# Binder side chains at the surface of a bacterial CRM domain-containing protein

Target sequence: MALTNKQKQFLRAQAHHLNPVVLLGQHGLTDAVMAEIELALSIHELIKVRIPGQDRDDKKNMMQQIATTTGSELVQSVGHIAVFYRPDPDGTRLALPKATPGTNRR

Starting minibinder, 81 residues: MEELKEKVRGIIRRIAPDAEPALYADERRRIIFVVILRISRRTAERIARVIKSSFGEVLGIRLRYVAEKRFARIRVYVRPQ

Backbone model:
Amino acid sequence: MALTNKQKQFLRAQAHHLNPVVLLGQHGLTDAVMAEIELALSIHELIKVRIPGQDRDDKKNMMQQIATTTGSELVQSVGHIAVFYRPDPDGTRLALPKATPGTNRR
Amino acid sequence: MEELKEKVRGIIRRIAPDAEPALYADERRRIIFVVILRISRRTAERIARVIKSSFGEVLGIRLRYVAEKRFARIRVYVRPQ
Repeated sequence: MALTNKQKQFLRAQAHHLNPVVLLGQHGLTDAVMAEIELALSIHELIKVRIPGQDRDDKKNMMQQIATTTGSELVQSVGHIAVFYRPDPDGTRLALPKATPGTNRR
Repeated sequence: MEELKEKVRGIIRRIAPDAEPALYADERRRIIFVVILRISRRTAERIARVIKSSFGEVLGIRLRYVAEKRFARIRVYVRPQ
């Protein structure tokens, strides 16, 4: 399911108040770190991950690997912070704005 | 539910001593979230069965195995207080 721009903007606003729940260390995206990310997504649906480092390509690769492995969507990437979203299949706790075009017109 | 979470950790350590489990007990939802690394599908399925059969307060188990990374996700659904 693809998120609309309005939905992404809402998720970014919700994420603004979050503290990073996972901090990648000097060993990067280890199995233990991936387990922490997976656990955090299972609990919270919307999480911040801190991805330190100088190399933009490495950071992009790590963000893509996280999203692919966990089945989450990268909603924001600013500096060393990446925001991931995965709705709980048993019921989301976040009320996303609807993408219905007819309700917002005139 | 912290007590049950530690019993579940014990089962995982007994059955798969080389695995690295991560666990979180959500009291509001009555779910214990479990992620287990470096584990085969067969061992993860055994762990789930043993958890289900070991505790009367466990209503259900959901297991998802990620073969590419050899890890398991387990949700342990717990009876309301």

The site on the target includes a helical stretch from D31 to I43, a second helical patch at T68 to T70, the strand residue R86, and a loop bearing D88, P89, D90 and R93. The binder meets it with strands and their adjoining loops.

Every structure and binding outcome here comes from computation rather than measurement. Each mutant is built on, and compared with, the reference: the best design so far, initially the starting one.

## The sheet and its neighboring loops

What happens when L37->H, K69->Q and R75->N are combined? Binder L37 rests on target D31 and A35, K69 touches target T69, and R75 forms a salt bridge with target D88.

Prediction: The mutant ranks far worse and cannot be placed reliably on the target. Losing nonpolar packing and a charge pair together may be responsible, but no single substitution can be blamed.

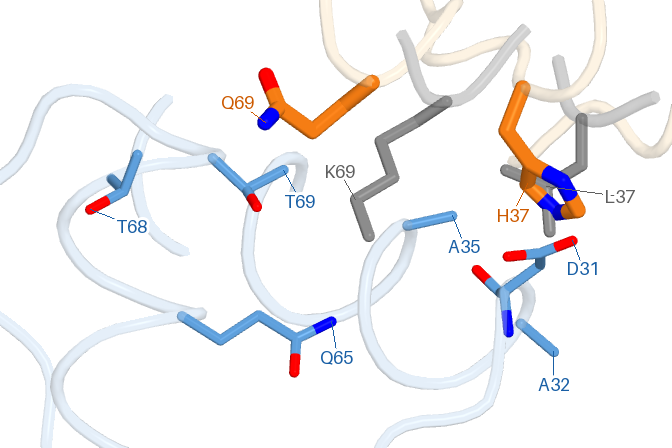
L37->H and K69->Q near target D31, A35, T68 and T69, with old side chains gray, new ones orange and target residues blue. Only one of the repeated predictions is pictured each time, with dashes for its possible hydrogen bonds; the text goes by what most predictions agree on, which may be fewer bonds.

What does Y24->E do in the binder's first strand, where tyrosine lies against target L39 and I43?

Prediction: It is predicted to be harmless, though no gain, so the reference stays. Glutamate touches the same two residues, which suggests that this contact does not need an aromatic ring.

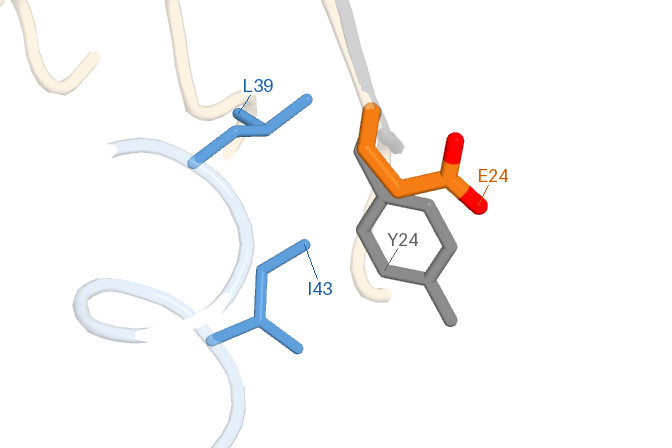
Y24->E beside target L39 and I43.

Binder F71, in the fourth strand, packs against target E38. How does F71->I fare?

Prediction: This mutant is predicted to bind far better and becomes the reference. Isoleucine still meets E38. Binder R64 gains contact with target P89, while binder V35 and R73 stop packing against target A35 and E38, respectively. A smaller aliphatic side chain may let the sheet settle more favorably.

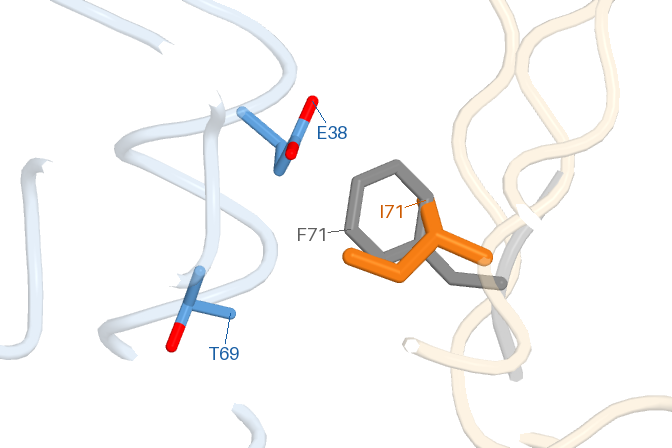
F71->I near target E38 and T69, with the old binder overlaid on the new pose.

How does the same exchange play out in the second strand, as F33->I? Here the binder's ring covers target S42 and I43.

Prediction: The mutant is inferior by the score. Isoleucine keeps both contacts and adds target L39, and binder R75 and Y77 gain hydrogen bonds to the target. Binder R29, however, trades its hydrogen bond to the target I43 backbone for a salt bridge with target D88. The ring may support a better arrangement, despite these extra contacts.

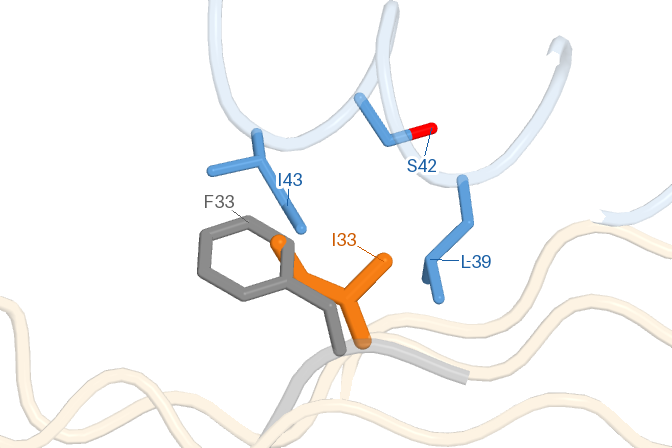
F33->I facing target L39, S42 and I43.

What about R29->M? This binder loop arginine hydrogen-bonds to the backbone of target I43 and sits near target R93, another positive charge.

Prediction: The mutant is predicted to bind more weakly. Methionine finds no lasting target contact, although binder E20 now touches target A32. The backbone hydrogen bond is probably worth more than any relief from repulsion.

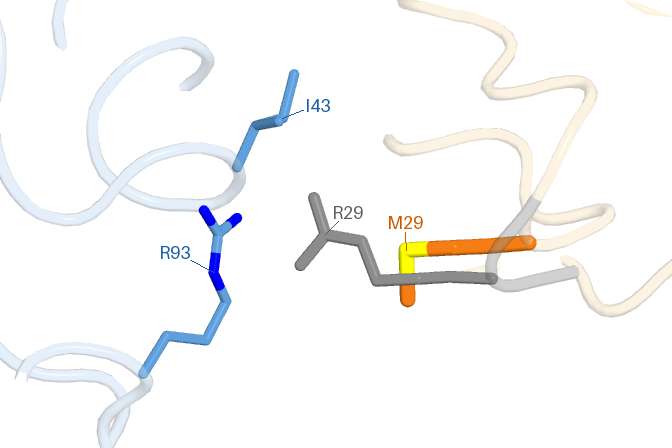
R29->M near target I43 and R93.

What is the effect of Y24->F, which removes the hydroxyl from the binder ring lying on target L39 and I43?

Prediction: The ranking hardly moves, and tyrosine stays. Phenylalanine keeps both contacts, so the hydroxyl appears to contribute little.

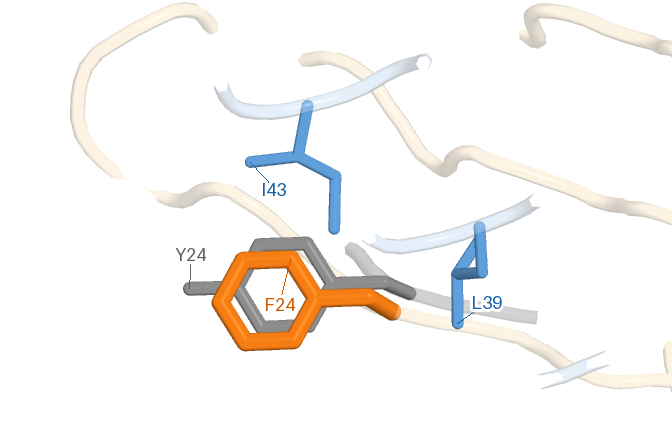
Y24->F against target L39 and I43.

## The fourth strand and target E38

Does the position of a branch matter? I71->L moves it in the binder side chain that touches target E38.

Prediction: The mutant ranks about level with the reference, which keeps isoleucine. Leucine also meets E38, and binder E20 picks up target A32. Either aliphatic shape seems to suit this spot better than phenylalanine.

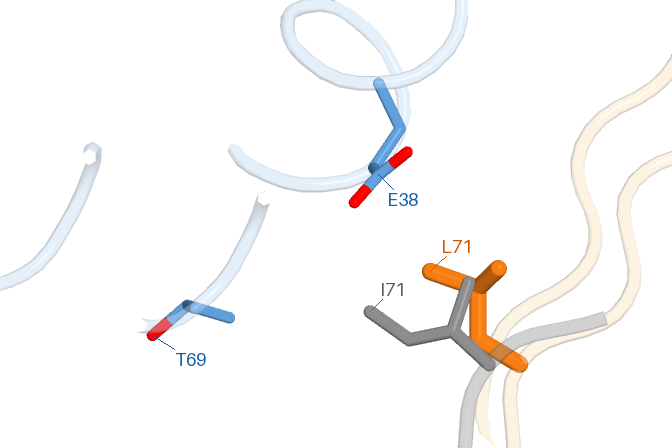
I71->L beside target E38 and T69.

What follows from the charge reversal R73->D? Binder R73 forms a salt bridge with target E38, hydrogen-bonds to the target T70 backbone, and leans on the like-charged target R86.

Prediction: Predicted binding is essentially unchanged, and arginine stays. Aspartate hydrogen-bonds to target S42, binder R75 bonds to that serine's side chain and backbone, and binder E20 reaches target A32. These contacts, with less repulsion from R86, may offset what is lost.

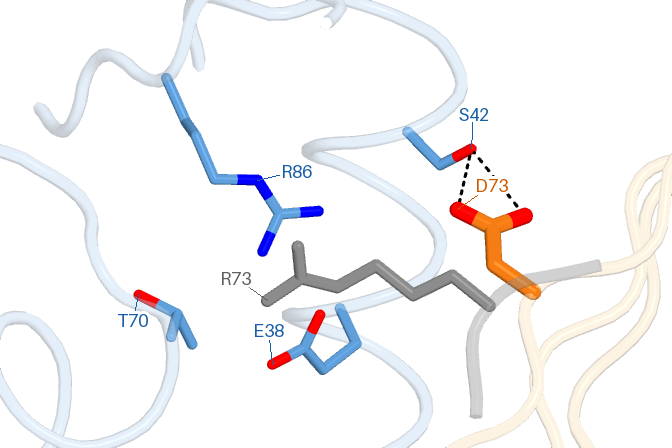
R73->D among target E38, S42, T70 and R86.

And R73->T, which puts a small neutral residue in place of the same arginine, with its contacts to target E38, T70 and R86?

Prediction: It ranks far worse. Threonine packs against E38 and the pose shifts. Binder A22 leaves target A35 and L39, and binder R64 exchanges target P89 for a salt bridge with E38, while binder V35 takes up A35 and R62 takes up P89. Since aspartate is tolerated, the shift is a likelier cause than the loss of arginine itself.

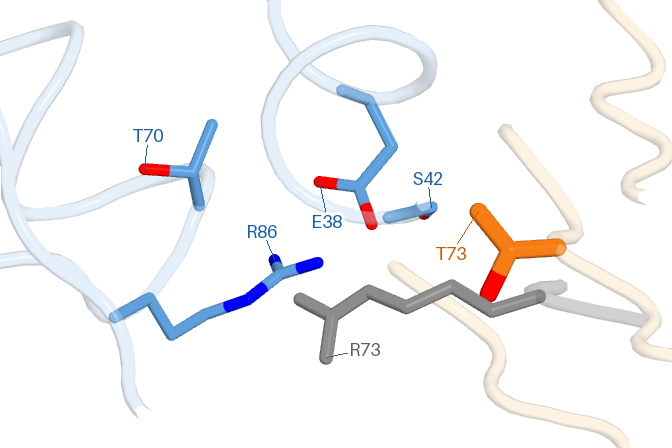
R73->T with target E38, S42, T70 and R86.

## Along the target helix and behind the contact face

How do E20->V, Y24->H and R38->K perform together? Binder E20 has no consistent target partner, Y24 lies on target L39 and I43, and loop residue R38 forms a salt bridge with target D31.

Prediction: The combination is predicted to be helpful, and all three enter the reference. Binder V20 and K38 both pack against D31, which binder L37 no longer touches. Lysine retains the salt bridge, and histidine keeps tyrosine's contacts. Closer packing around D31 may explain the gain, though the individual effects cannot be separated.

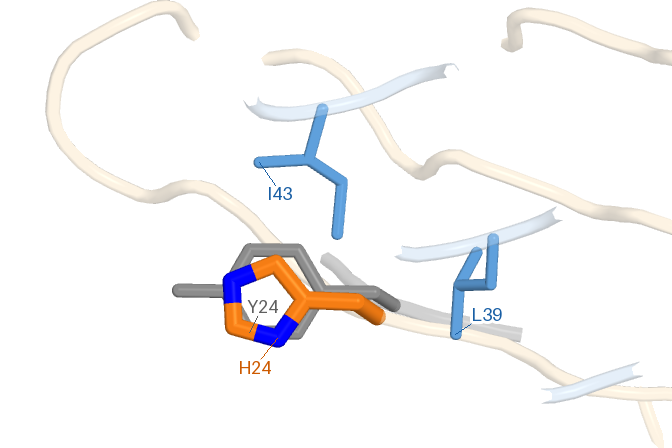
Y24->H next to target L39 and I43.

What does V8->I do in the binder's first helix, where valine makes no sustained contact with the target?

Prediction: It is neutral by the score and is not kept. Isoleucine also stays clear of the target, and the binder apparently accommodates the extra carbon.

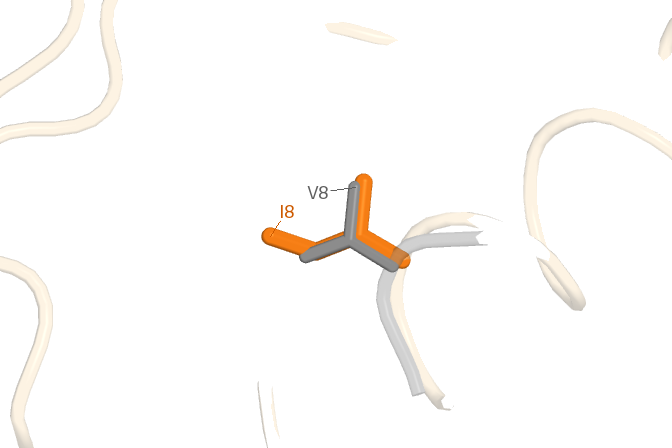
V8->I, with no target residue near enough to draw.

What comes of making A22->G, F33->R and V35->L at once? Binder A22 touches target A35 and L39, F33 covers target S42 and I43, and V35 meets target E38 and L39.

Prediction: This mutant is predicted to bind far worse, and no dependable pose emerges. Glycine may loosen the strand, arginine brings charge to a largely nonpolar patch, and leucine may crowd the helix. Their separate shares are unknown.

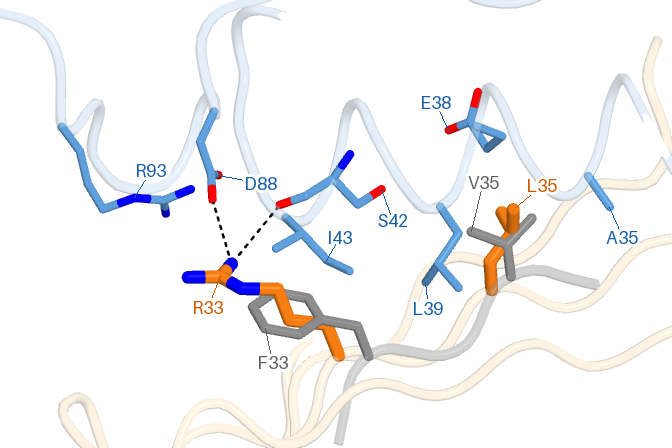
F33->R and V35->L near target A35, E38, L39, S42 and I43.

Binder L37, in the second strand, now rests on target M34 and A35. What if L37->A shortens it?

Prediction: The substitution is predicted to be harmful. Alanine falls short of the target, and binder R73 loses its contacts with target T70 and R86. Binder V20, A22 and V35 gain contacts along the helix, but these apparently cannot replace leucine's nonpolar reach.

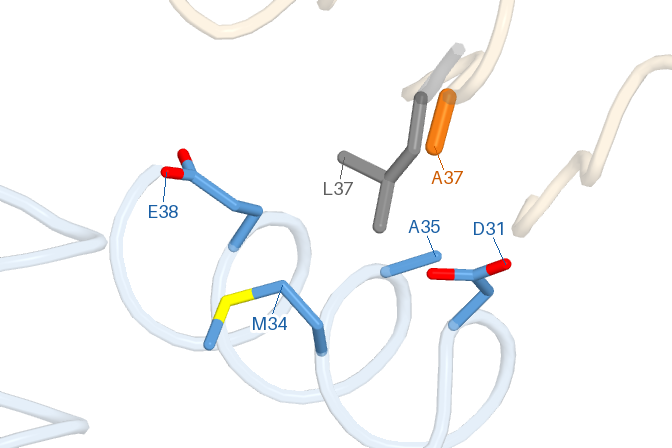
L37->A opposite target D31, M34, A35 and E38.

What if A22->I enlarges the binder's first-strand alanine, which sits against target A35 and L39?

Prediction: The result is far inferior by the score. Isoleucine keeps both contacts and adds target E36. Binder V20 and K38 lose their packing against target D31, and binder L37 slips from target M34 to D31. The added bulk probably props the sheet away from its closer fit.

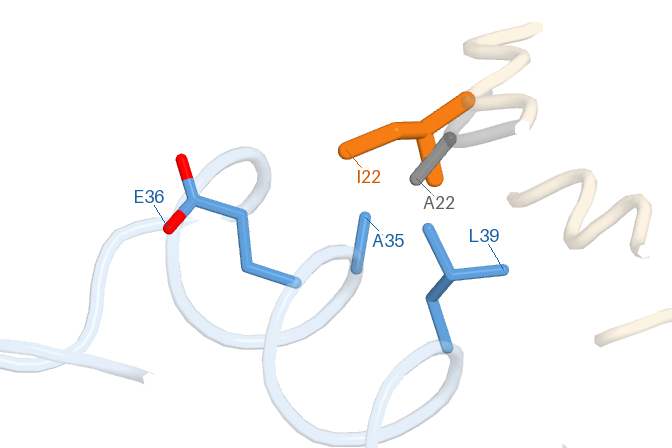
A22->I against target A35, E36 and L39.

## The target's acidic loop and the binder's second strand

How does K compare with R in R75->K, where the binder's arginine forms a salt bridge with target D88?

Prediction: The mutant is predicted to bind more tightly and becomes the reference. Lysine pairs with both target D88 and D90, and binder R29 gains packing against target R93. The charge is unchanged, so the benefit likely comes from its placement between the two carboxylates.

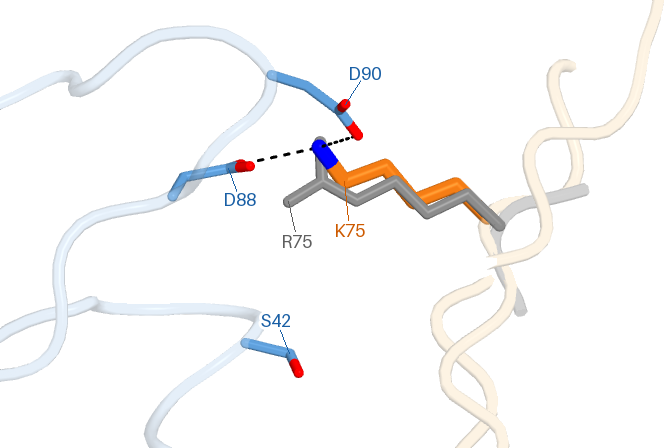
R75->K near target S42, D88 and D90.

Binder V34 only grazes target L39. What does V34->I change?

Prediction: The mutant ranks about the same, leaving the reference in place. Isoleucine's contact with L39 is just as marginal, so the added bulk probably does little at the interface.

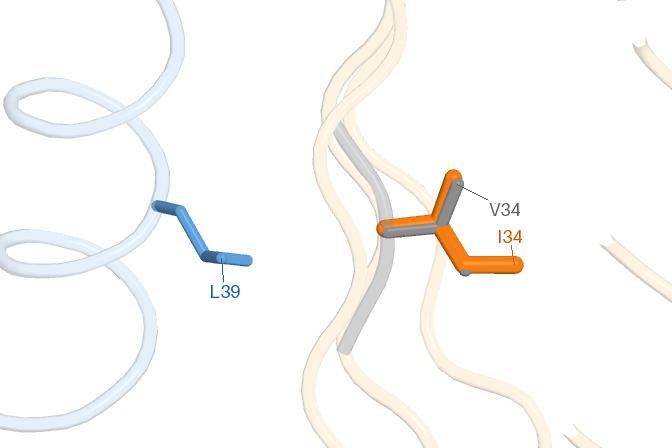
V34->I beside target L39.

## What this target wants from a binder

The best design overall carries E20->V, Y24->H, R38->K, F71->I and R75->K, and ranks far better than the start.

Final sequence: MEELKEKVRGIIRRIAPDAVPALHADERRRIIFVVILKISRRTAERIARVIKSSFGEVLGIRLRYVAEKRIARIKVYVRPQ

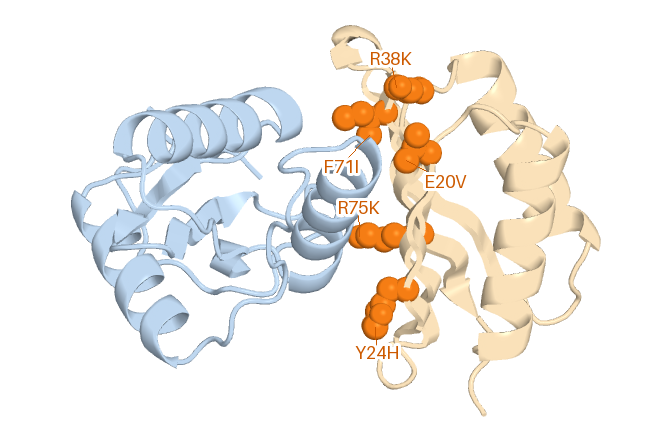
The final complex, with the target pale blue, the binder pale orange and side chains that differ from the start as orange spheres.

Along the target helix, the predictions favor a closely fitted, mostly nonpolar binder face: small alanine at 22, phenylalanine at 33, leucine's reach at 37, and isoleucine or leucine rather than phenylalanine at 71. Binder V20 and K38 against target D31 are supported only as part of a combination, and binder V35 is never varied alone.

Around that face, they favor binder R29 for its hydrogen bond to the target I43 backbone, and lysine at 75 between target D88 and D90. Binder R62 and R64 also pair with D90 in the final model. Binder position 24 accepts varied side chains, 8 and 34 tolerate isoleucine, and 73 takes arginine or aspartate, each with its own polar partners.

The changes to avoid in the binder are bulk at 22, truncation at 37, isoleucine at 33, methionine at 29 and threonine at 73. Several of these add contacts while disturbing others, so a substitution is best judged by the fit of the whole interface.